Antibody variants against ribosomal protein uL29

The target is the bacterial large ribosomal subunit protein uL29.

Target sequence: MAKSTTHELSDSELLDGLSRHKQELLDLRFKHATGSLENTSKIASHKREVARILTELRVREIAAAEAASKETTS

Starting antibody Fv, numbered sequentially along its heavy (H:) and light (L:) chains: VH: QVQLVQSGAEVKKPGASVKVSCKAFGYTFTSSFMHWVRQAPGQGLEWVGWIYPSNGYTNYAQKFQGRVTMTRDTSISTAYMELSRLRSDDTAVYYCARYNDDYFTIDIWGQGTMVTVSS VL: DIQMTQSPSSVSASVGDRVTIACRASESIYDLLNWYQQRPGKAPQLLIYAASILHSGVPSRFSGSGSGTDFTLTINSLQPEDFATYYCQQDDDASSTFGGGTKLEIK

Predicted starting complex, target first:
Amino acid sequence: MAKSTTHELSDSELLDGLSRHKQELLDLRFKHATGSLENTSKIASHKREVARILTELRVREIAAAEAASKETTS
Amino acid sequence: QVQLVQSGAEVKKPGASVKVSCKAFGYTFTSSFMHWVRQAPGQGLEWVGWIYPSNGYTNYAQKFQGRVTMTRDTSISTAYMELSRLRSDDTAVYYCARYNDDYFTIDIWGQGTMVTVSS
Amino acid sequence: DIQMTQSPSSVSASVGDRVTIACRASESIYDLLNWYQQRPGKAPQLLIYAASILHSGVPSRFSGSGSGTDFTLTINSLQPEDFATYYCQQDDDASSTFGGGTKLEIK
Repeated sequence: MAKSTTHELSDSELLDGLSRHKQELLDLRFKHATGSLENTSKIASHKREVARILTELRVREIAAAEAASKETTS
Repeated sequence: QVQLVQSGAEVKKPGASVKVSCKAFGYTFTSSFMHWVRQAPGQGLEWVGWIYPSNGYTNYAQKFQGRVTMTRDTSISTAYMELSRLRSDDTAVYYCARYNDDYFTIDIWGQGTMVTVSS
Repeated sequence: DIQMTQSPSSVSASVGDRVTIACRASESIYDLLNWYQQRPGKAPQLLIYAASILHSGVPSRFSGSGSGTDFTLTINSLQPEDFATYYCQQDDDASSTFGGGTKLEIK
């Protein structure tokens, strides 16, 4: 099943999910290279989840940097 | 800061072998796939294969099966591609390229190594 | 292996034009398609990944669409720096294949 909205997850939960999806992708690629994976729908699904997590982490990183910059210039 | 530096140009005769090196800087060499892609003069990009440096697993394009060997030395962050039984149509620029696990794409390319095969 | 077919092989256009380049896969690759730009004498550079997501720093005049077997790259309002060769690339089966390329030339 699809997870909850990424906005609702903590940084720690996002990083854990990122690690899990990346590891699964690695395993799927090795399976595919050896001919034991019949289709790539799981690869596509995991890639989409990684992209969603990284986008959310990037948004949070930008917000933190902007907050720090505002303090310096104020 | 992330950089791939390849060995210099090679001139070979048909039937010989060539081994191109690719030294990685500025990222964790063992945690990213390394791809090899070639481009014949005036032609498009042709994928040769990849190696995963941590465990040495490889995957080669069918066209190159039996003629290409990809290896690495993790102690010096260097990948290698060896192509044997060279033919004139193997003349090309050979690129190493890092696969980015965040974007699932090849994002950093070496400068290319020209391999010329002529009699 | 999955075959990637690009069309057209070349296109002539003027600054300000809208250009569309097509890429077709021999079997479904879902959204696992990347687009690269290669300027003469340079290594390729990533433009778009996952069929439609712009790489960091890529101008918004570039867009990608499609899924399954049929994909397009669109450049709205061509700029002088956009005259290059464009390649699609599939990444769905733990291997890679590139399309034949589309050379975009100034009219």

Every structure and effect described here is computed, and none has been confirmed by experiment.

Q: What does L:D93N do to the starting design?

A: It is predicted to be tolerated, and the start remains the running best. The aspartate only grazes target H32 and T40, whereas the asparagine hydrogen-bonds to target R29 and the L25 backbone and rests against R29 and I43. These contacts do not explain why nothing is gained.

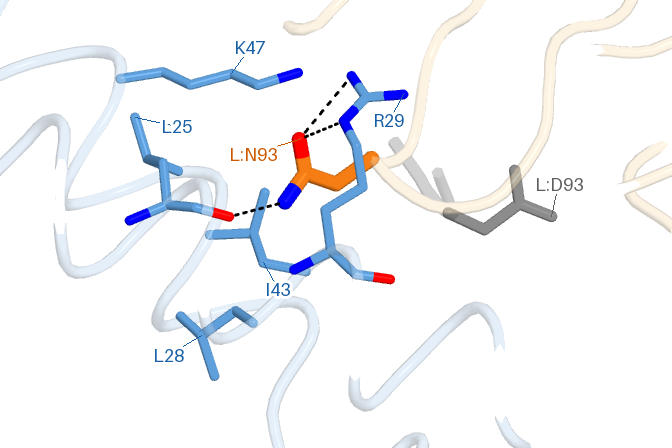
L:D93N near target L25, R29 and I43, with the old binder laid onto the new pose, the old side chain gray, the new one orange and target residues blue. Each close-up shows one of several predicted models, with close polar atoms joined by dashes; some don't hold up in repeat predictions, and the text doesn't count them.

Q: How does H:Y99W, in CDR-H3, fare?

A: Predicted affinity is about unchanged, so tyrosine stays. Both rings lie against target R29, but tryptophan lacks the tyrosine's hydrogen bonds to R29 and K47, and L:D91 loses its salt bridge to K47. New contacts from H:D101 to target K22 and from L:D92 to target H32 may compensate.

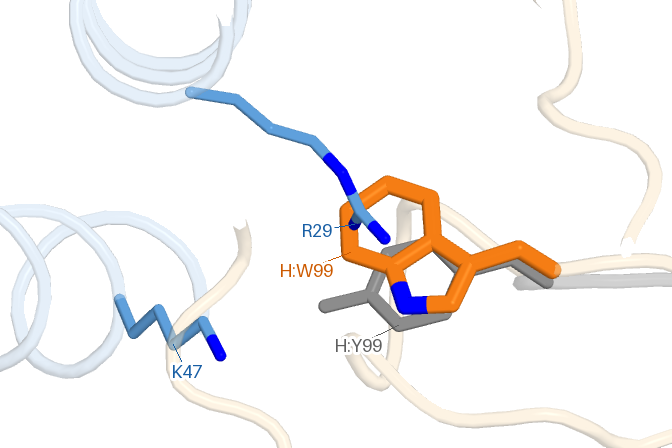
H:Y99W beside target R29 and K47.

Q: What happens with L:D93H, in CDR-L3?

A: The calculation favors it, and it becomes the running best. Where aspartate made little contact, histidine nestles among target L25, L28, R29, I43 and K47, hydrogen-bonding to K47 and the L25 backbone. A polar ring plausibly suits this mix of greasy and polar groups, enough to outweigh the bonds that L:D91 loses with K47.

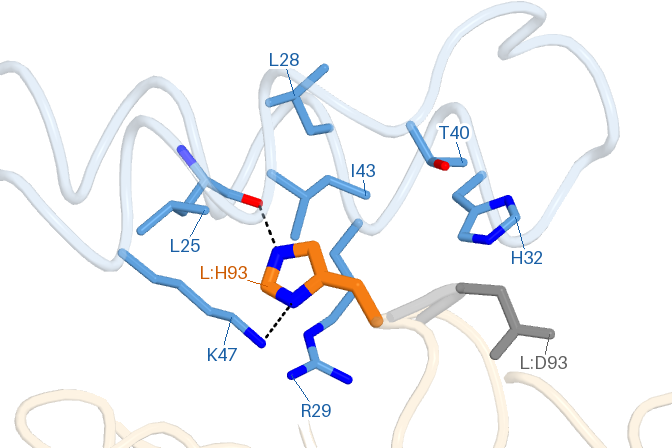
L:D93H among target L25, L28, R29, I43 and K47.

Q: What if H:Y52V and L:H93I are made together?

A: The pair is predicted to be severely damaging and is dropped. It removes the CDR-H2 ring that covers target L26 and F30, along with the histidine's hydrogen-bonding groups. The variant cannot be placed reliably on the target, so its contacts are unknown, and neither substitution can be blamed alone.

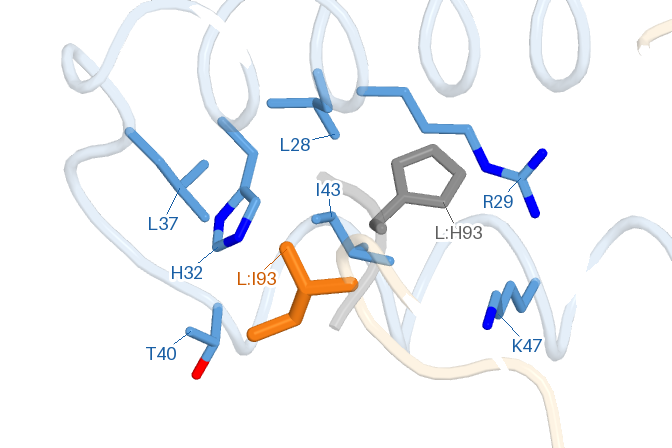
L:H93I with target L28, R29, I43 and K47.

Q: How does H:Y99E compare with the running best?

A: Predicted affinity increases, and H:E99 is carried forward with L:H93. The tyrosine's hydrogen bond and packing with target R29 give way to a salt bridge. Since exchanging one ring for another made no difference here, pairing a negative charge with the arginine is the likely benefit.

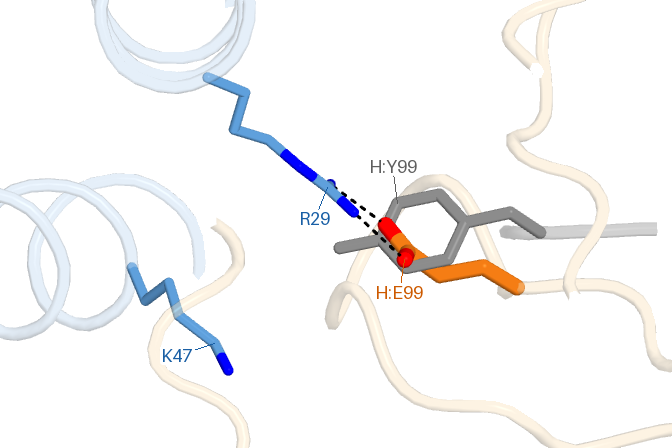
H:Y99E beside target R29 and K47.

Q: What comes of adding a hydroxyl in CDR-H1 with H:F33Y?

A: The predicted effect is strongly negative, and phenylalanine stays. It touches target L26, R29 and F30, while tyrosine keeps only L26 and R29, and H:W50 also loses F30. The hydroxyl may fit poorly against this largely hydrophobic patch, though the contact changes look modest for so large a drop.

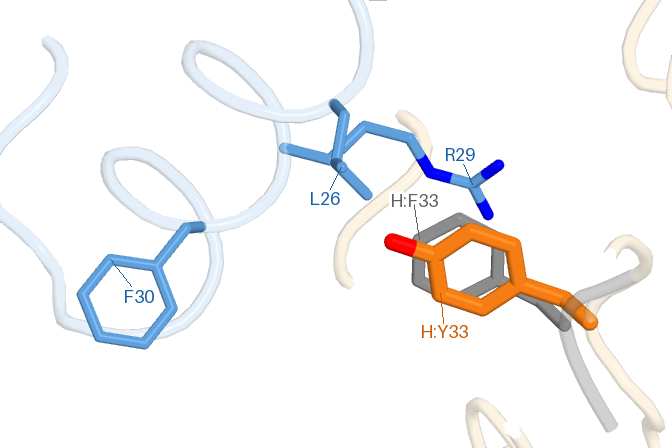
H:F33Y with target L26, R29 and F30.

Q: Does lengthening an acidic CDR-H3 side chain with H:D102E matter?

A: It is disfavored by the calculation and is not kept. Aspartate forms a salt bridge with target K22 and leans on L54, whereas glutamate only skims K22, V50 and L54 in a shifted pose. The charge is the same, so reach and geometry probably make the difference.

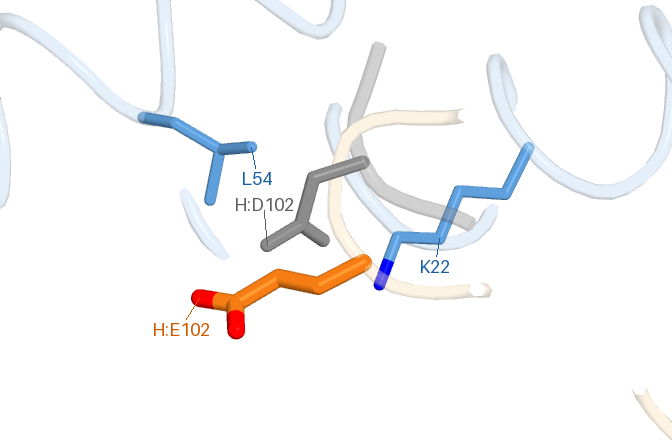
H:D102E with target K22 and L54.

Q: What is the effect of H:Y57H, in CDR-H2?

A: The predicted effect is neutral, and the running best stands. Histidine sits against target F30 as tyrosine does, suggesting that either ring can supply this contact.

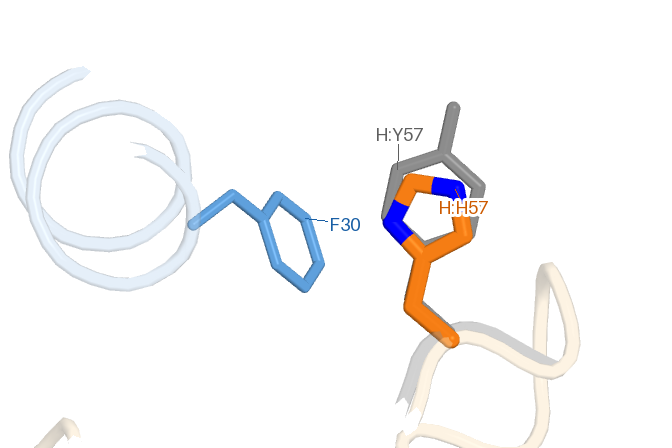
H:Y57H beside target F30.

Q: How does the design respond to H:F33Q?

A: It underperforms in silico, so H:F33 remains. Glutamine hydrogen-bonds to target R29 and packs against it, but gives up L26 and F30. Elsewhere, H:F104 loses target K47 and V50. Both replacements for H:F33 add polarity, which suggests that a nonpolar ring suits this spot.

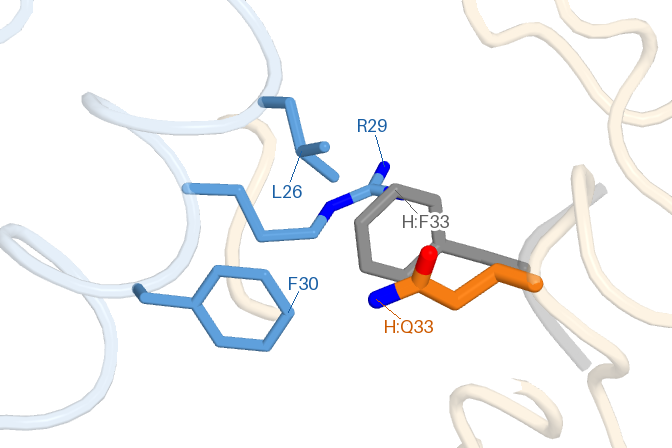
H:F33Q with target L26, R29 and F30.

Q: What follows from H:F104L, in CDR-H3?

A: It is predicted to be advantageous and joins the running best. Phenylalanine touches target K22, L25, K47 and V50, and leucine only V50. The pose shifts, bringing H:Y57 to target T34 and L:Y30 to target R48, and adding a backbone hydrogen bond between H:D102 and target K22. A smaller hydrophobic side chain may let the rest of the antibody settle better.

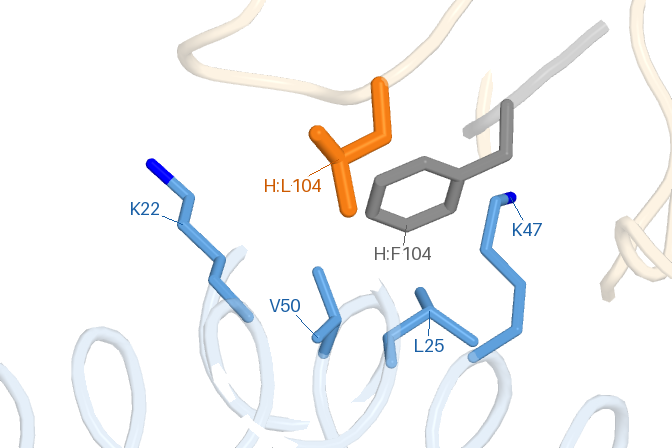
H:F104L among target K22, L25, K47 and V50.

Q: And H:L104M, at the same position?

A: Predicted affinity decreases, and leucine is retained. Methionine keeps target V50 and reaches K22 and L25, as phenylalanine did. Both longer side chains touch more of the target yet trail leucine, so compact shape seems to matter more here than reach.

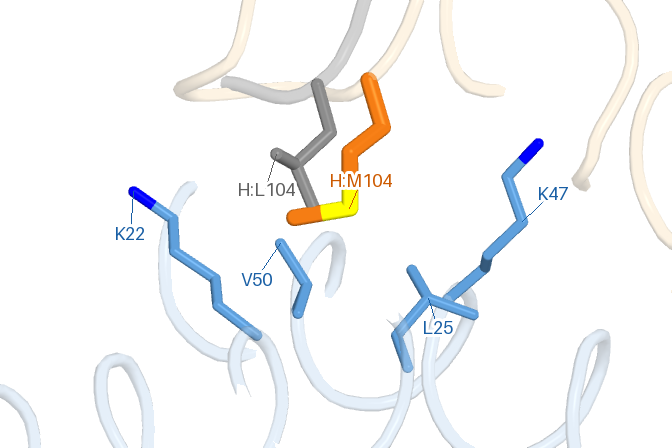
H:L104M among target K22, L25, K47 and V50.

Q: What do H:W50Q and H:Y103F do in combination?

A: The calculation disfavors them, and neither is kept. The CDR-H2 tryptophan presses against target R29, which glutamine hardly reaches, while either ring at H:103 only brushes target L54. H:F33 also loses target F30. Removing the broad tryptophan surface is a plausible cause, but this trial cannot separate the substitutions.

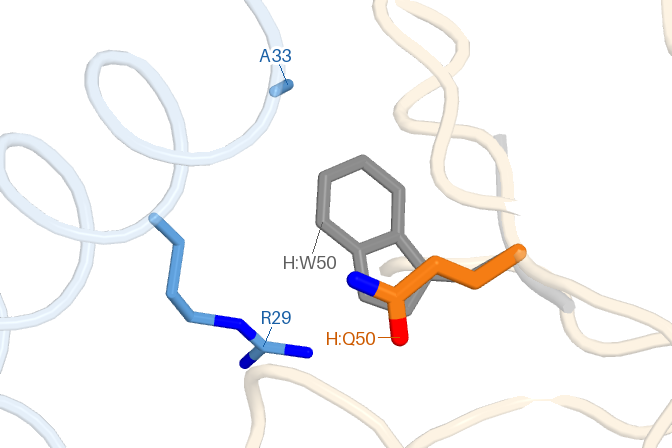
H:W50Q with target R29 and A33.

Q: How does H:Y52M turn out?

A: It is predicted to be damaging, so tyrosine stays. The ring spans target L26 and F30, whereas methionine holds only F30. A new contact between H:N55 and F30 apparently does not make up for that lost coverage.

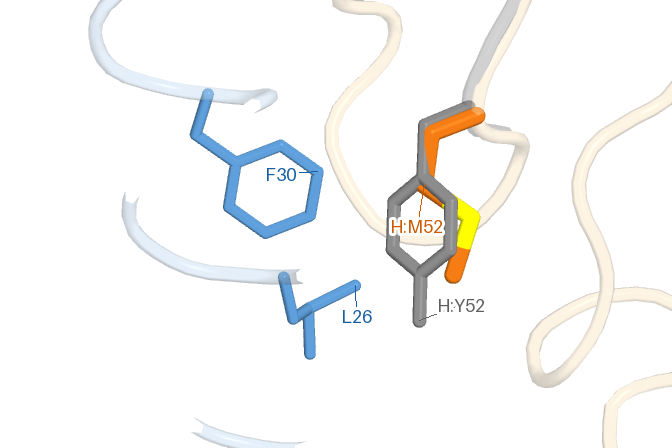
H:Y52M with target L26 and F30.

Q: What about the neighboring substitutions L:H93G and L:A94S?

A: Together they outperform the running best in silico, and both are carried forward. By now the histidine hydrogen-bonds to target R29 and lies against R29 and K47, and glycine keeps a link to R29 through a backbone hydrogen bond. Serine preserves the alanine's contact with target I43 and adds a hydrogen bond to target H32. Elsewhere, H:L104 gains a backbone hydrogen bond with target K47 and H:W50 reaches target A33, while H:F33 loses F30. Glycine's flexibility, serine's hydroxyl or both could be responsible.

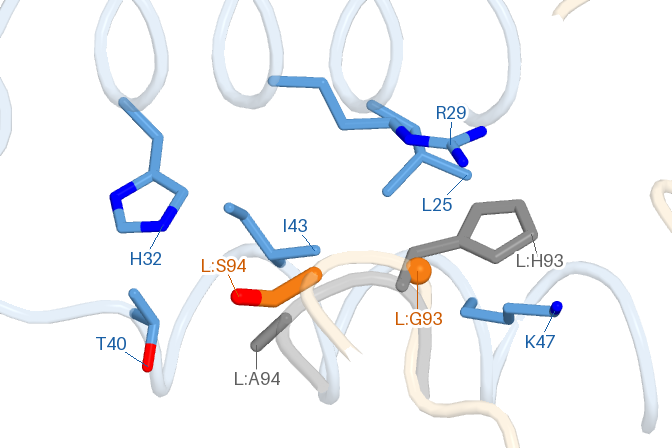
L:H93G and L:A94S with target R29, H32, I43 and K47.

Q: What results from pairing H:Y57F with L:S94A?

A: Predicted affinity holds roughly steady, and the running best is unchanged. Phenylalanine covers target F30, A33 and T34 just as tyrosine does. Alanine touches target T40 and I43 and gives up the hydrogen bond to target H32, but H:N59 forms one instead. Neither hydroxyl appears essential, although opposing effects could be cancelling.

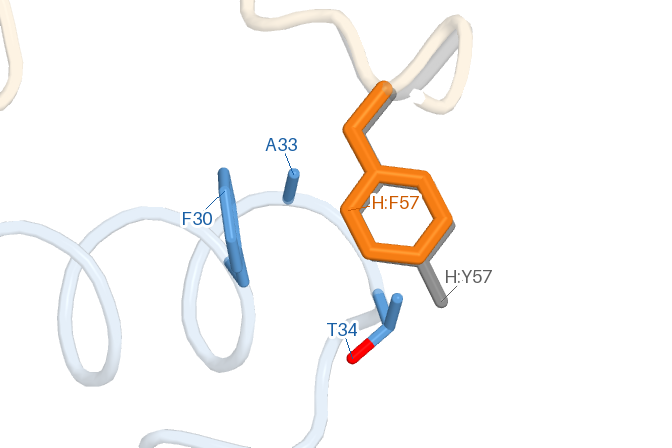
H:Y57F with target F30, A33 and T34.

Q: What does H:Y103F do on its own?

A: It is predicted to be tolerated but is not adopted. With or without the hydroxyl, the ring scarcely meets target L54. This points to H:W50Q as the costly half of the earlier pair, though the surrounding design has changed since.

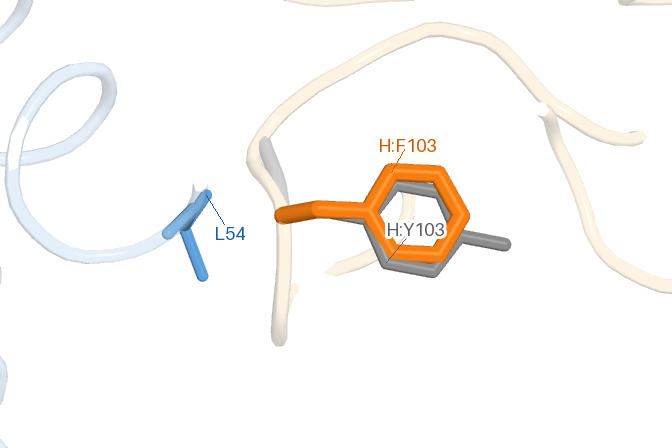
H:Y103F near target L54.

Q: How does L:Y30A, in CDR-L1, perform?

A: It performs about equally in silico, leaving the running best in place. Alanine still contacts target R48, so the tyrosine ring seems to add little there.

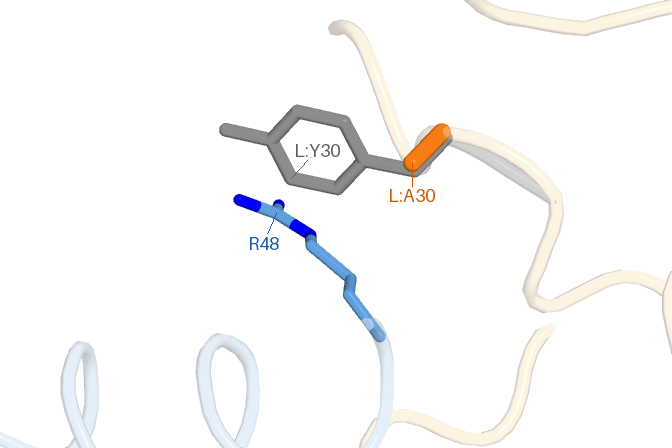
L:Y30A beside target R48.

The best design overall carries H:Y99E, H:F104L, L:D93G and L:A94S relative to the start. Its predicted affinity is far higher, and its interface is modelled with confidence.

Final design: VH: QVQLVQSGAEVKKPGASVKVSCKAFGYTFTSSFMHWVRQAPGQGLEWVGWIYPSNGYTNYAQKFQGRVTMTRDTSISTAYMELSRLRSDDTAVYYCARENDDYLTIDIWGQGTMVTVSS VL: DIQMTQSPSSVSASVGDRVTIACRASESIYDLLNWYQQRPGKAPQLLIYAASILHSGVPSRFSGSGSGTDFTLTINSLQPEDFATYYCQQDDGSSSTFGGGTKLEIK

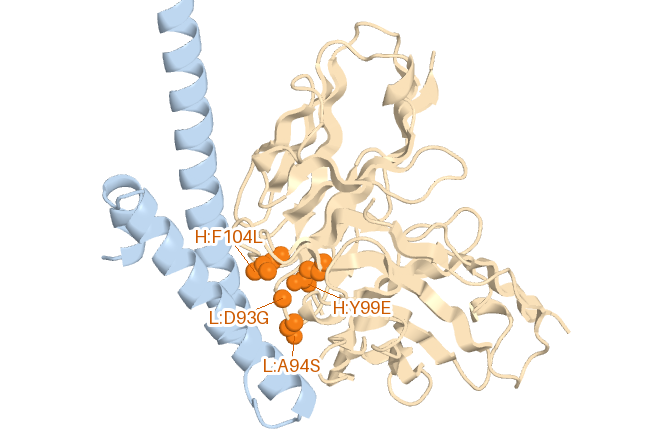
The whole final complex, with the target pale blue, the binder pale orange and side chains that differ from the start as orange spheres.

The predictions favor a binder that surrounds target R29, with an acid at H:99 for a salt bridge, the rings of H:F33 and H:W50 alongside, and a backbone hydrogen bond from L:G93. Next to it, target L26 and F30 call for aromatic cover, supplied by H:F33, H:Y52 and a more interchangeable ring at H:57. The target lysines are met by short acids, H:D102 near K22 and L:D91 at K47, and target V50 is best served by a compact leucine at H:104. In CDR-L3, small residues at L:93 and L:94 are favored as a pair, while the ring at L:30 and the hydroxyl at H:103 seem dispensable.

The predictions argue against added polarity at H:33, a longer acid at H:102, longer side chains at H:104, and loss of the ring at H:52 or, probably, H:50. Extra contacts alone are a poor guide, since a side chain that touches less of this target can still give the better predicted fit.